# Designing a minibinder against RecX

The target was the regulatory protein RecX from Xanthomonadales.

Target sequence: MKAEPTSGKPRRSAYAAAVALLAMREHSRMELEQKLGQRDYPADEIHQALDAMLEAGLLSDERAARARIVSGLRRGHGPARIRQSLQQAGLPADSSMTGDDDEAINWIEQARDVAERKFGTDAPVDYQEWARRARFLQSRGYDTPTIRKALPAVDSSG

Starting binder sequence: MSEEVRALESLLELRSEDSSEAAEQAERIFKIYEVAERSGELSREDLRELLRKLMKRVREALR

The predicted pose of the binder on its target:
């Protein structure tokens, strides 16, 4: 009779662990490689599981990129922060952010909407307030040309 | 198990009467379960946990 293992519950396969992660949200291939590597799965086991998921359509870098862009837009993030998020996931930031030819993101309108939700629609009363709003948009990942087009000019009447 | 699968299928049928984006998301969620089940890589306990998580996502998407 073969001696049984001492304690154990067998650990999930890399495949099962990857599926559980994908059930939570879309992931890029690089994200799954990193997370499964951190759980000490062997590299060959990881790659076999991820190849199978790619072939089955469960894993898609395109969907992962789109999901990160949508999430960033909902959180009020501008292009620099979303680009950083895509790069951290190993996703092609430039091509992913241009989207399909039909659905380019209007960053000026996005910045304007984010600023209006935070500060309201009234023009800033002085340059110090304008600069405060501009710094907020900068922290969200918008560049200076976009911020200047998005924010109202200072209200010189008072 | 087959009762939970039928419940998920019923939720998917309800969503096909809704917007096309919601229906596509629900179909993708259901595909995760179908592929995982057919793979043979998950234990019965793992499949039940997966289905529970996926049902939660579908219900939240209906909201």
């Amino acid at each position: 009779m073969k001696a049984e293992p001492t304690s154990g519950k067998p650990r999930r396969s890399a495949y099962a662990a990857a599926v559980a992660l994908l059930a939570m949200r879309e992931h890029s291939r690089m994200e799954l490689e990193q997370k499964l590597g951190q759980r000490d799965y062997p590299a060959d086991e990881i790659h076999q599981a991820l190849d199978a998921m790619l072939e089955a359509g469960l894993l898609s870098d395109e969907r992962a990129a789109r999901a990160r862009i949508v999430s960033g837009l909902r959180r009020g993030h501008g292009p620099a922060r979303i680009r950083q998020s895509l790069q951290q996931a190993g996703l092609p930031a430039d091509s992913s952010m241009t989207g399909d030819d039909d659905e380019a993101i209007n960053w000026i309108e996005q910045a304007r909407d984010v600023a209006e939700r935070k500060f309201g629609t009234d023009a800033p009363v002085d340059y110090q307030e304008w600069a405060r709003r501009a710094r907020f948009l900068q922290s969200r990942g918008y560049d200076t040309p976009t911020i200047r087009k998005a924010l109202p000019a200072v209200d010189s009447s008072g | 198990m087959s009762e939970e699968v039928r419940a998920l299928e019923s939720l998917l049928e309800l969503r096909s009467e809704d917007s096309s984006e919601a229906a596509e998301q629900a179909e993708r969620i259901f595909k995760i379960y179908e592929v995982a089940e057919r793979s043979g890589e998950l234990s019965r306990e793992d499949l039940r946990e997966l289905l529970r998580k996926l049902m939660k996502r579908v219900r939240e998407a209906l909201r």

All structures and binding effects here are model predictions, and experiments might show something different.

## 1. Ile32Val

Ile32, in the binder's second helix, lightly brushed target Val19, Leu22, Ala23 and Leu58. Shortening it to valine made the design rank far worse than the starting sequence, which remained the reference. No reliable binding pose emerged. Valine is just one carbon smaller, so isoleucine's reach toward this nonpolar patch may have mattered more than its faint contacts suggested.

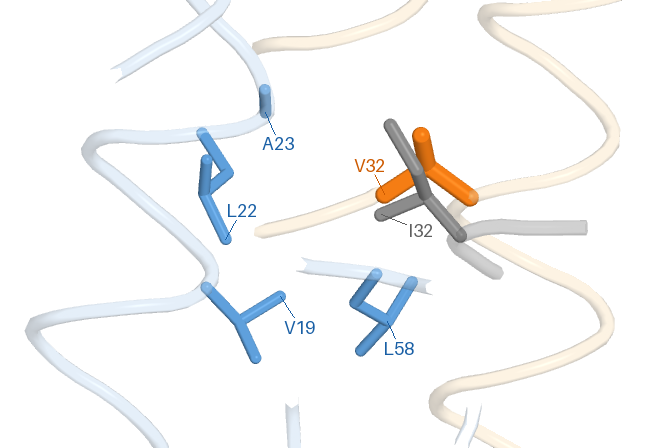
Ile32Val beside target Val19, Leu22, Ala23 and Leu58, with the old side chain in gray, the new one in orange and target residues in blue. Throughout, dashed lines are the polar contacts of just the one model drawn; only those that persist from model to model count as bonds in the text.

## 2. Glu41Tyr

In the loop between the binder's second and third helices, Glu41 lay against target Tyr15. With tyrosine there, predicted affinity was lower, and the change was dropped. The new ring still met Tyr15, but elsewhere binder Glu21 came close to target Asp100. Repulsion between those acids may have contributed, since the local contact did not explain the loss.

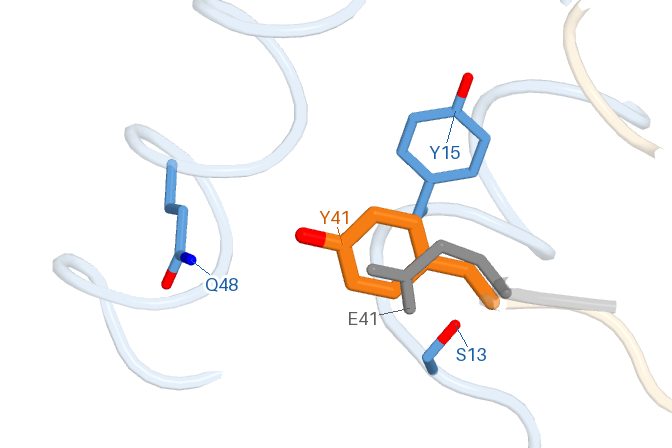
Glu41Tyr with target Ser13, Tyr15 and Gln48.

## 3. Val35Thr and Leu54His

Binder Val35, in the second helix, rested on target Ala56 and Leu58, while Leu54, in the third, rested on target Ala23. The double change ranked far below the reference and could not be placed with confidence. Both replacements brought polar atoms to nonpolar contacts, a plausible cost, though either could have been responsible.

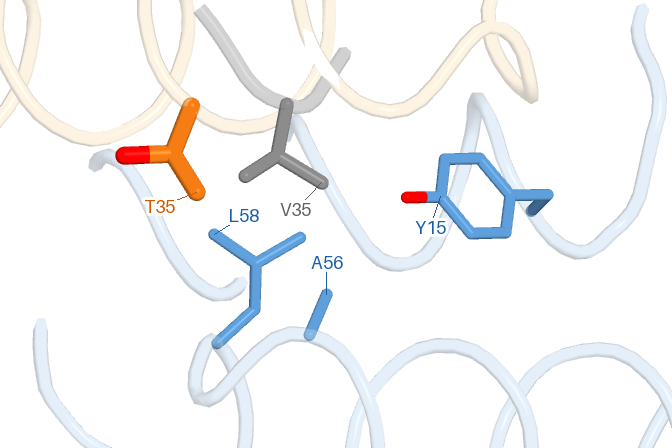
Val35Thr with target Tyr15, Ala56 and Leu58.

## 4. Leu42Lys and Leu50Phe

The binder's loop residue Leu42 covered target Tyr15 and Ala16, and Leu50 in the third helix touched target Val19. Changing both was predicted to weaken binding greatly, leaving no convincing pose. Lysine may have put a charge where it could not be satisfied, or the phenylalanine ring may have been too bulky.

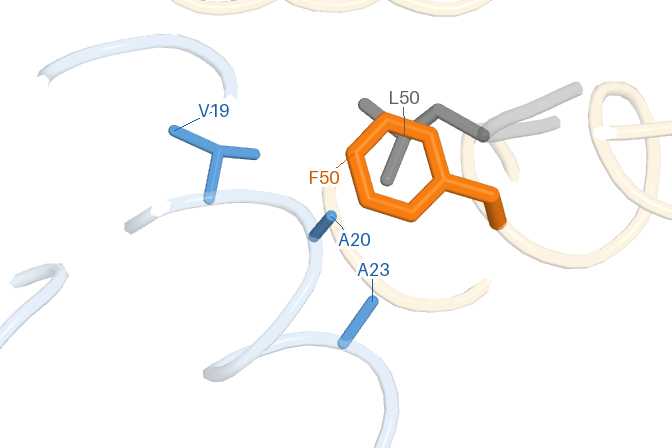
Leu50Phe with target Val19, Ala20 and Ala23.

## 5. Arg28Leu and Leu42Lys

Here Leu42Lys, at the contact with target Tyr15 and Ala16, was paired with a change at Arg28, a second-helix residue pressed against the like-charged target Arg63. The design ranked far worse and had no dependable pose. Any relief from removing the repulsion was not enough. Lys42 had now appeared in two large losses, which made it suspect, but it was never tested alone.

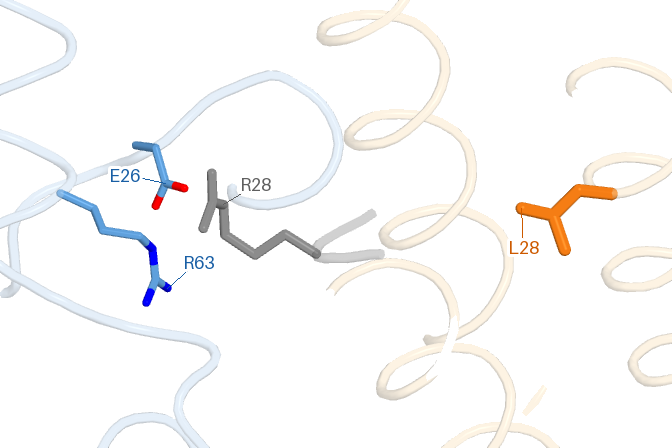
Arg28Leu laid onto the reference pose, with target Glu26 and Arg63.

## 6. Ile32Lys and Leu54Ile

These changes replaced binder Ile32, at the edge of target Val19, Leu22, Ala23 and Leu58, and binder Leu54, on target Ala23. Predicted affinity was much lower, and the binding mode was uncertain. Lysine probably suited the nonpolar patch poorly. Isoleucine at 54 kept the hydrophobicity, but its branch near the backbone could also have disturbed the fit.

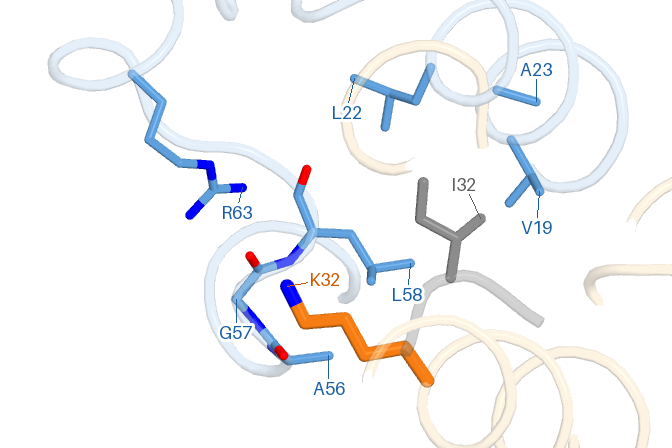
Ile32Lys laid onto the reference pose, with nearby target residues including Val19, Leu22, Ala23 and Leu58.

## 7. Val35Ala and Leu54Arg

Binder Val35 had contacted target Ala56 and Leu58, and Leu54 had contacted target Ala23. With alanine and arginine in their places, the design ranked far worse, again without a trustworthy pose. Alanine may have left a gap, while arginine brought a long, charged chain to a small nonpolar surface. Their effects could not be separated.

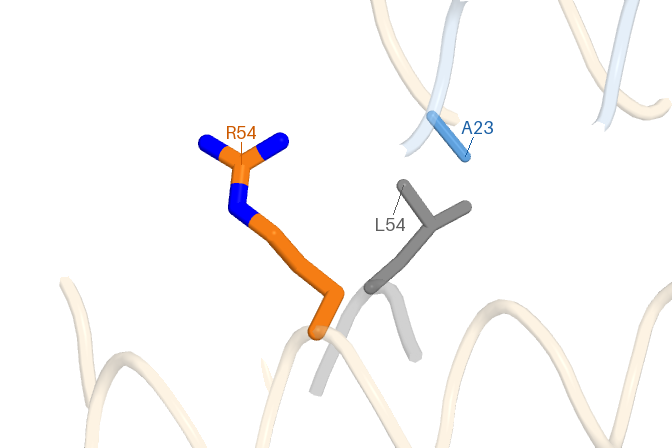
Leu54Arg laid onto the reference pose, with target Ala23.

## 8. Asp46Glu and Arg57Lys

Both changes lay in the binder's third helix and preserved charge. Asp46 had formed a salt bridge with target Arg12, and Arg57 had leaned on target Ala23 and hydrogen-bonded to its backbone. Predicted affinity was higher, and this design became the reference.

The binder shifted on the target. Lys57 now lay against target Met24 and bonded to its backbone, whereas Glu46 only grazed target Arg12 and Ala16. Binder Glu49 also lost its salt bridge to Arg12. In exchange, binder Arg28 reached the backbone of target Leu22 and the side chain of Glu26, and binder Ala36 met target Val19. The gain probably came from this overall reseating, and neither change could be credited alone.

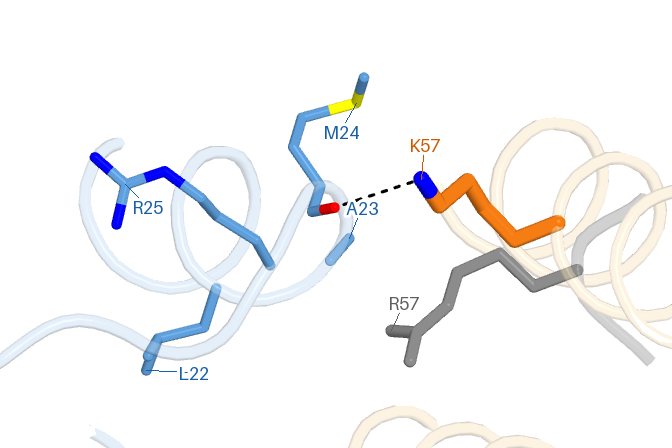
Arg57Lys with target Leu22, Ala23, Met24 and Arg25.

## 9. Val35Phe and Glu41Asp

Binder Val35 sat on target Ala56 and Leu58, and Glu41 on target Tyr15. Enlarging the first and shortening the second was predicted to weaken binding sharply relative to the new reference. No pose was well defined. Phenylalanine may have overfilled a space suited to valine, and aspartate offered less chain to lay against the Tyr15 ring.

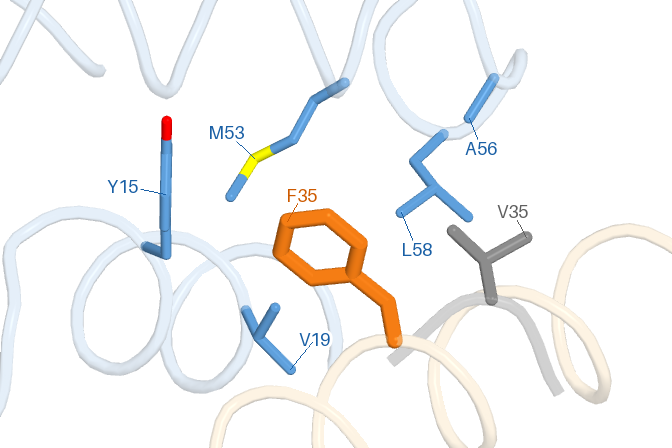
Val35Phe with target Tyr15, Val19, Met53, Ala56 and Leu58.

## 10. Ser39Ala

Ser39, near the end of the binder's second helix, touched target Tyr15. Removing only its hydroxyl made the design rank far worse, with no credible placement on the target. The serine had shown no hydrogen bond to RecX, so its contacts did not explain so large an effect. The hydroxyl might have helped shape the adjoining binder loop.

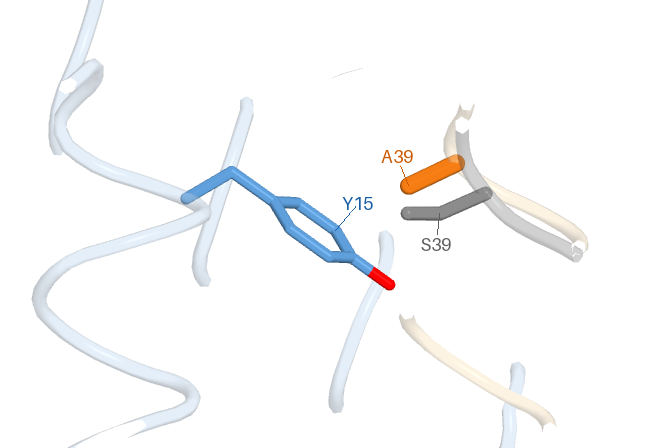
Ser39Ala with target Tyr15.

## 11. Glu46Leu

Binder Glu46 made only glancing contact with target Arg12 and Ala16. Leucine in its place gave much lower predicted affinity and no settled pose. Both aspartate and glutamate had been compatible with a docked binder, which suggested that a negative charge near Arg12 was useful even without a steady salt bridge.

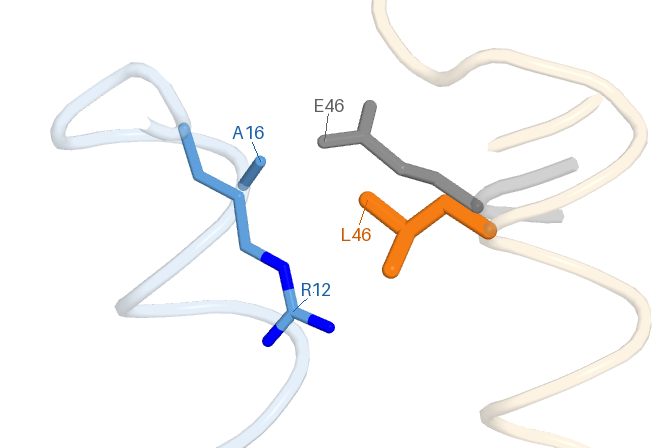
Glu46Leu with target Arg12 and Ala16.

## 12. Lys31Asp and Leu50Pro

In the reference, binder Lys31 in the second helix lay on target Gly57, and Leu50 on target Val19. The pair of changes ranked worse and was not kept.

Neither new residue held a steady contact, and the pose moved. Binder Gln25 bonded to the backbone of target Ala23, Ile32 settled on Ala23, and Tyr33 met target Val19. Meanwhile binder Ser39 left target Tyr15, Leu54 left Ala23, and Lys57 lost its bond to target Met24. Proline may have distorted the third helix, although the shorter, oppositely charged Asp31 could have shared the blame.

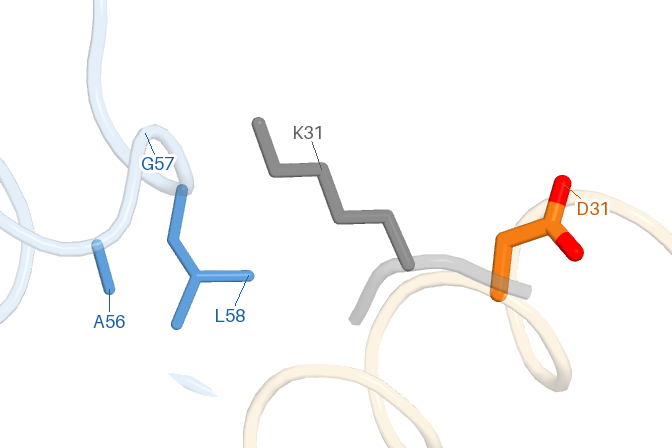
Lys31Asp with target Ala56, Gly57 and Leu58.

## 13. Arg28Tyr

In the shifted pose adopted in design 8, binder Arg28 hydrogen-bonded to the backbone of target Leu22, lay along Arg25 and Glu26, and formed a salt bridge with Glu26. Tyrosine was predicted to weaken binding, so arginine stayed.

Tyr28 touched target Glu26, Leu58 and Arg63, hydrogen-bonding to Arg63 and the Leu58 backbone, while binder Lys57 lost its packing against target Met24. The new interactions apparently did not replace what the charged arginine had supplied.

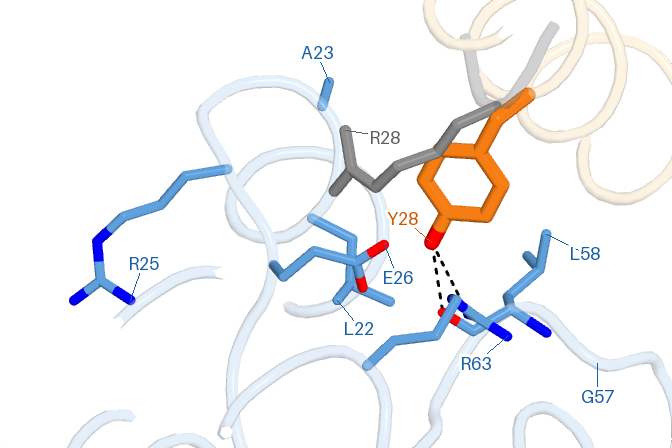
Arg28Tyr with surrounding target residues, including Leu22, Arg25, Glu26, Leu58 and Arg63.

## 14. Arg28Ala

Alanine cut back the same binder arginine, which had engaged target Leu22, Arg25 and Glu26. This design ranked far worse, and no clear pose survived. Tyrosine had at least offered reach and a hydrogen-bonding tip, whereas alanine offered neither. The series suggested that this position needed a long polar side chain, preferably a positive one.

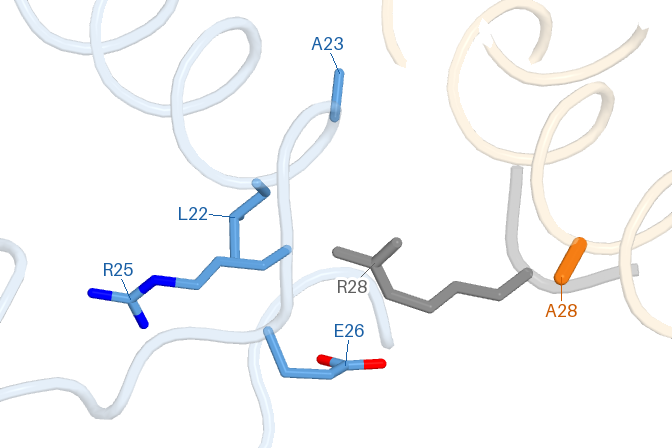
Arg28Ala with target Leu22, Ala23, Arg25 and Glu26.

## 15. Glu21Asp and Glu41Phe

Glu21, in the binder's second helix, formed a salt bridge with target Arg74, and Glu41 contacted target Tyr15. Predicted affinity fell steeply with the two changes, and the binder could not be docked reliably. Aspartate may have been too short to reach Arg74. Phenylalanine could also have been costly, given that tyrosine alone at 41 had ranked worse.

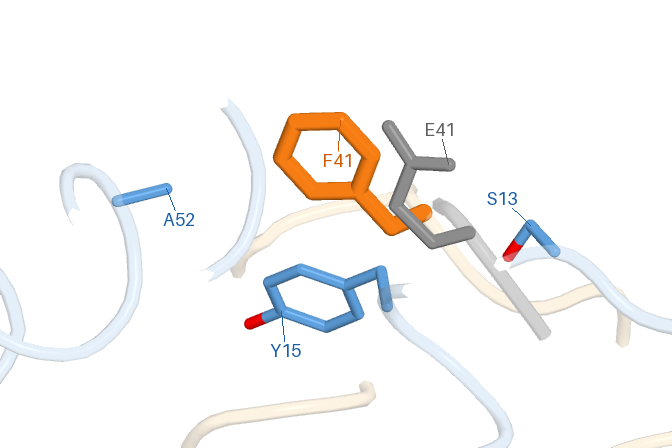
Glu41Phe with target Ser13, Tyr15 and Ala52.

## 16. Ile29Ala

Ile29, next to Arg28 in the binder's second helix, had no lasting contact with RecX. The alanine design ranked better and became the reference. Ala29 did not engage the target either, and binder Ala36 lost its contact with target Val19, so the interface offered no explanation. Alanine favors helices more than isoleucine does and might have steadied this segment.

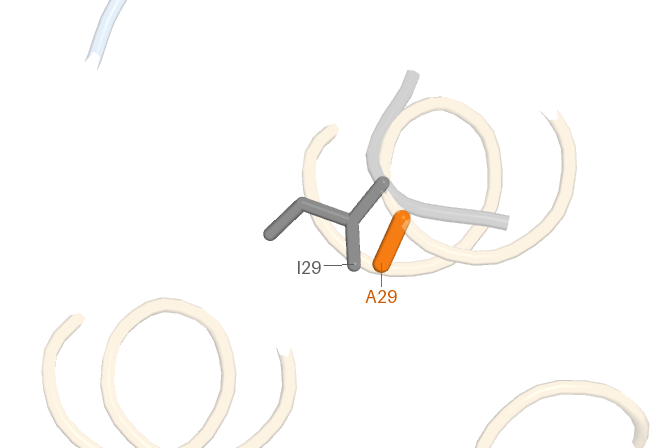
Ile29Ala, with no target residue close enough to be drawn.

## 17. Lys31Arg and Lys53Leu

Binder Lys31 now rested on target Leu58, and Lys53 in the third helix skimmed target Ala20 and Ala23. Predicted affinity was essentially unchanged, and the reference was retained. Leu53 sat against Ala20, while Arg31 bonded to the backbone of target Ala56 but approached the positive target Arg63. Small gains and repulsion may have cancelled, or neither change mattered much.

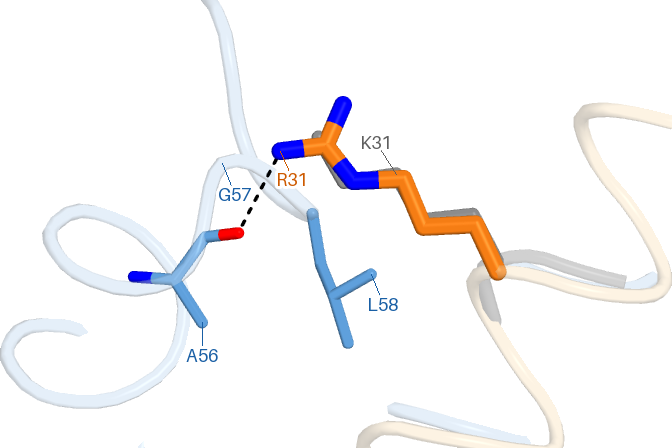
Lys31Arg with target Ala56, Gly57 and Leu58.

## The final design and what RecX favors

The best was design 16, carrying Ile29Ala, Asp46Glu and Arg57Lys. It ranked far better than the start, and its interface was predicted with confidence.

Final binder sequence: MSEEVRALESLLELRSEDSSEAAEQAERAFKIYEVAERSGELSREELRELLRKLMKKVREALR

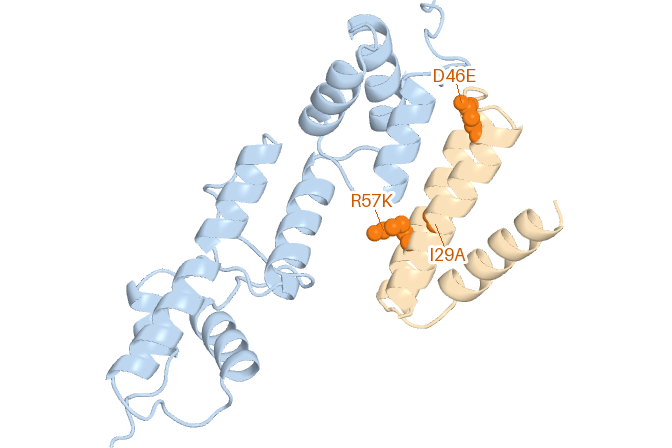
The final complex, with RecX in pale blue, the binder in pale orange and side chains that differ from the start as orange spheres.

The predictions favored a core of modestly sized aliphatic side chains on the binder: Val35 on target Ala56 and Leu58, Leu42 on Tyr15 and Ala16, Leu50 on Val19, and Leu54 on Ala23. These four were only changed in pairs with another residue, so their individual requirements remained uncertain. Single changes gave firmer support for keeping binder Ile32, along with Ser39 and Glu41 beside target Tyr15.

Around that core, the predictions favored long charged side chains. Binder Arg28 paired with target Glu26 and bonded to the backbone of Leu22 and Arg25. Binder Glu21 paired with target Arg74, Lys57 engaged target Met24, and Lys31 lay on target Leu58. Position 46 appeared to need an acid near target Arg12, and alanine was preferred to isoleucine at 29, away from the contact surface.

The predictions argued against shortening Arg28 or Ile32, removing the Ser39 hydroxyl, making position 46 hydrophobic or putting an aromatic ring at 41. More tentatively, they disfavored polar, charged or bulky replacements in the core and proline in the third helix.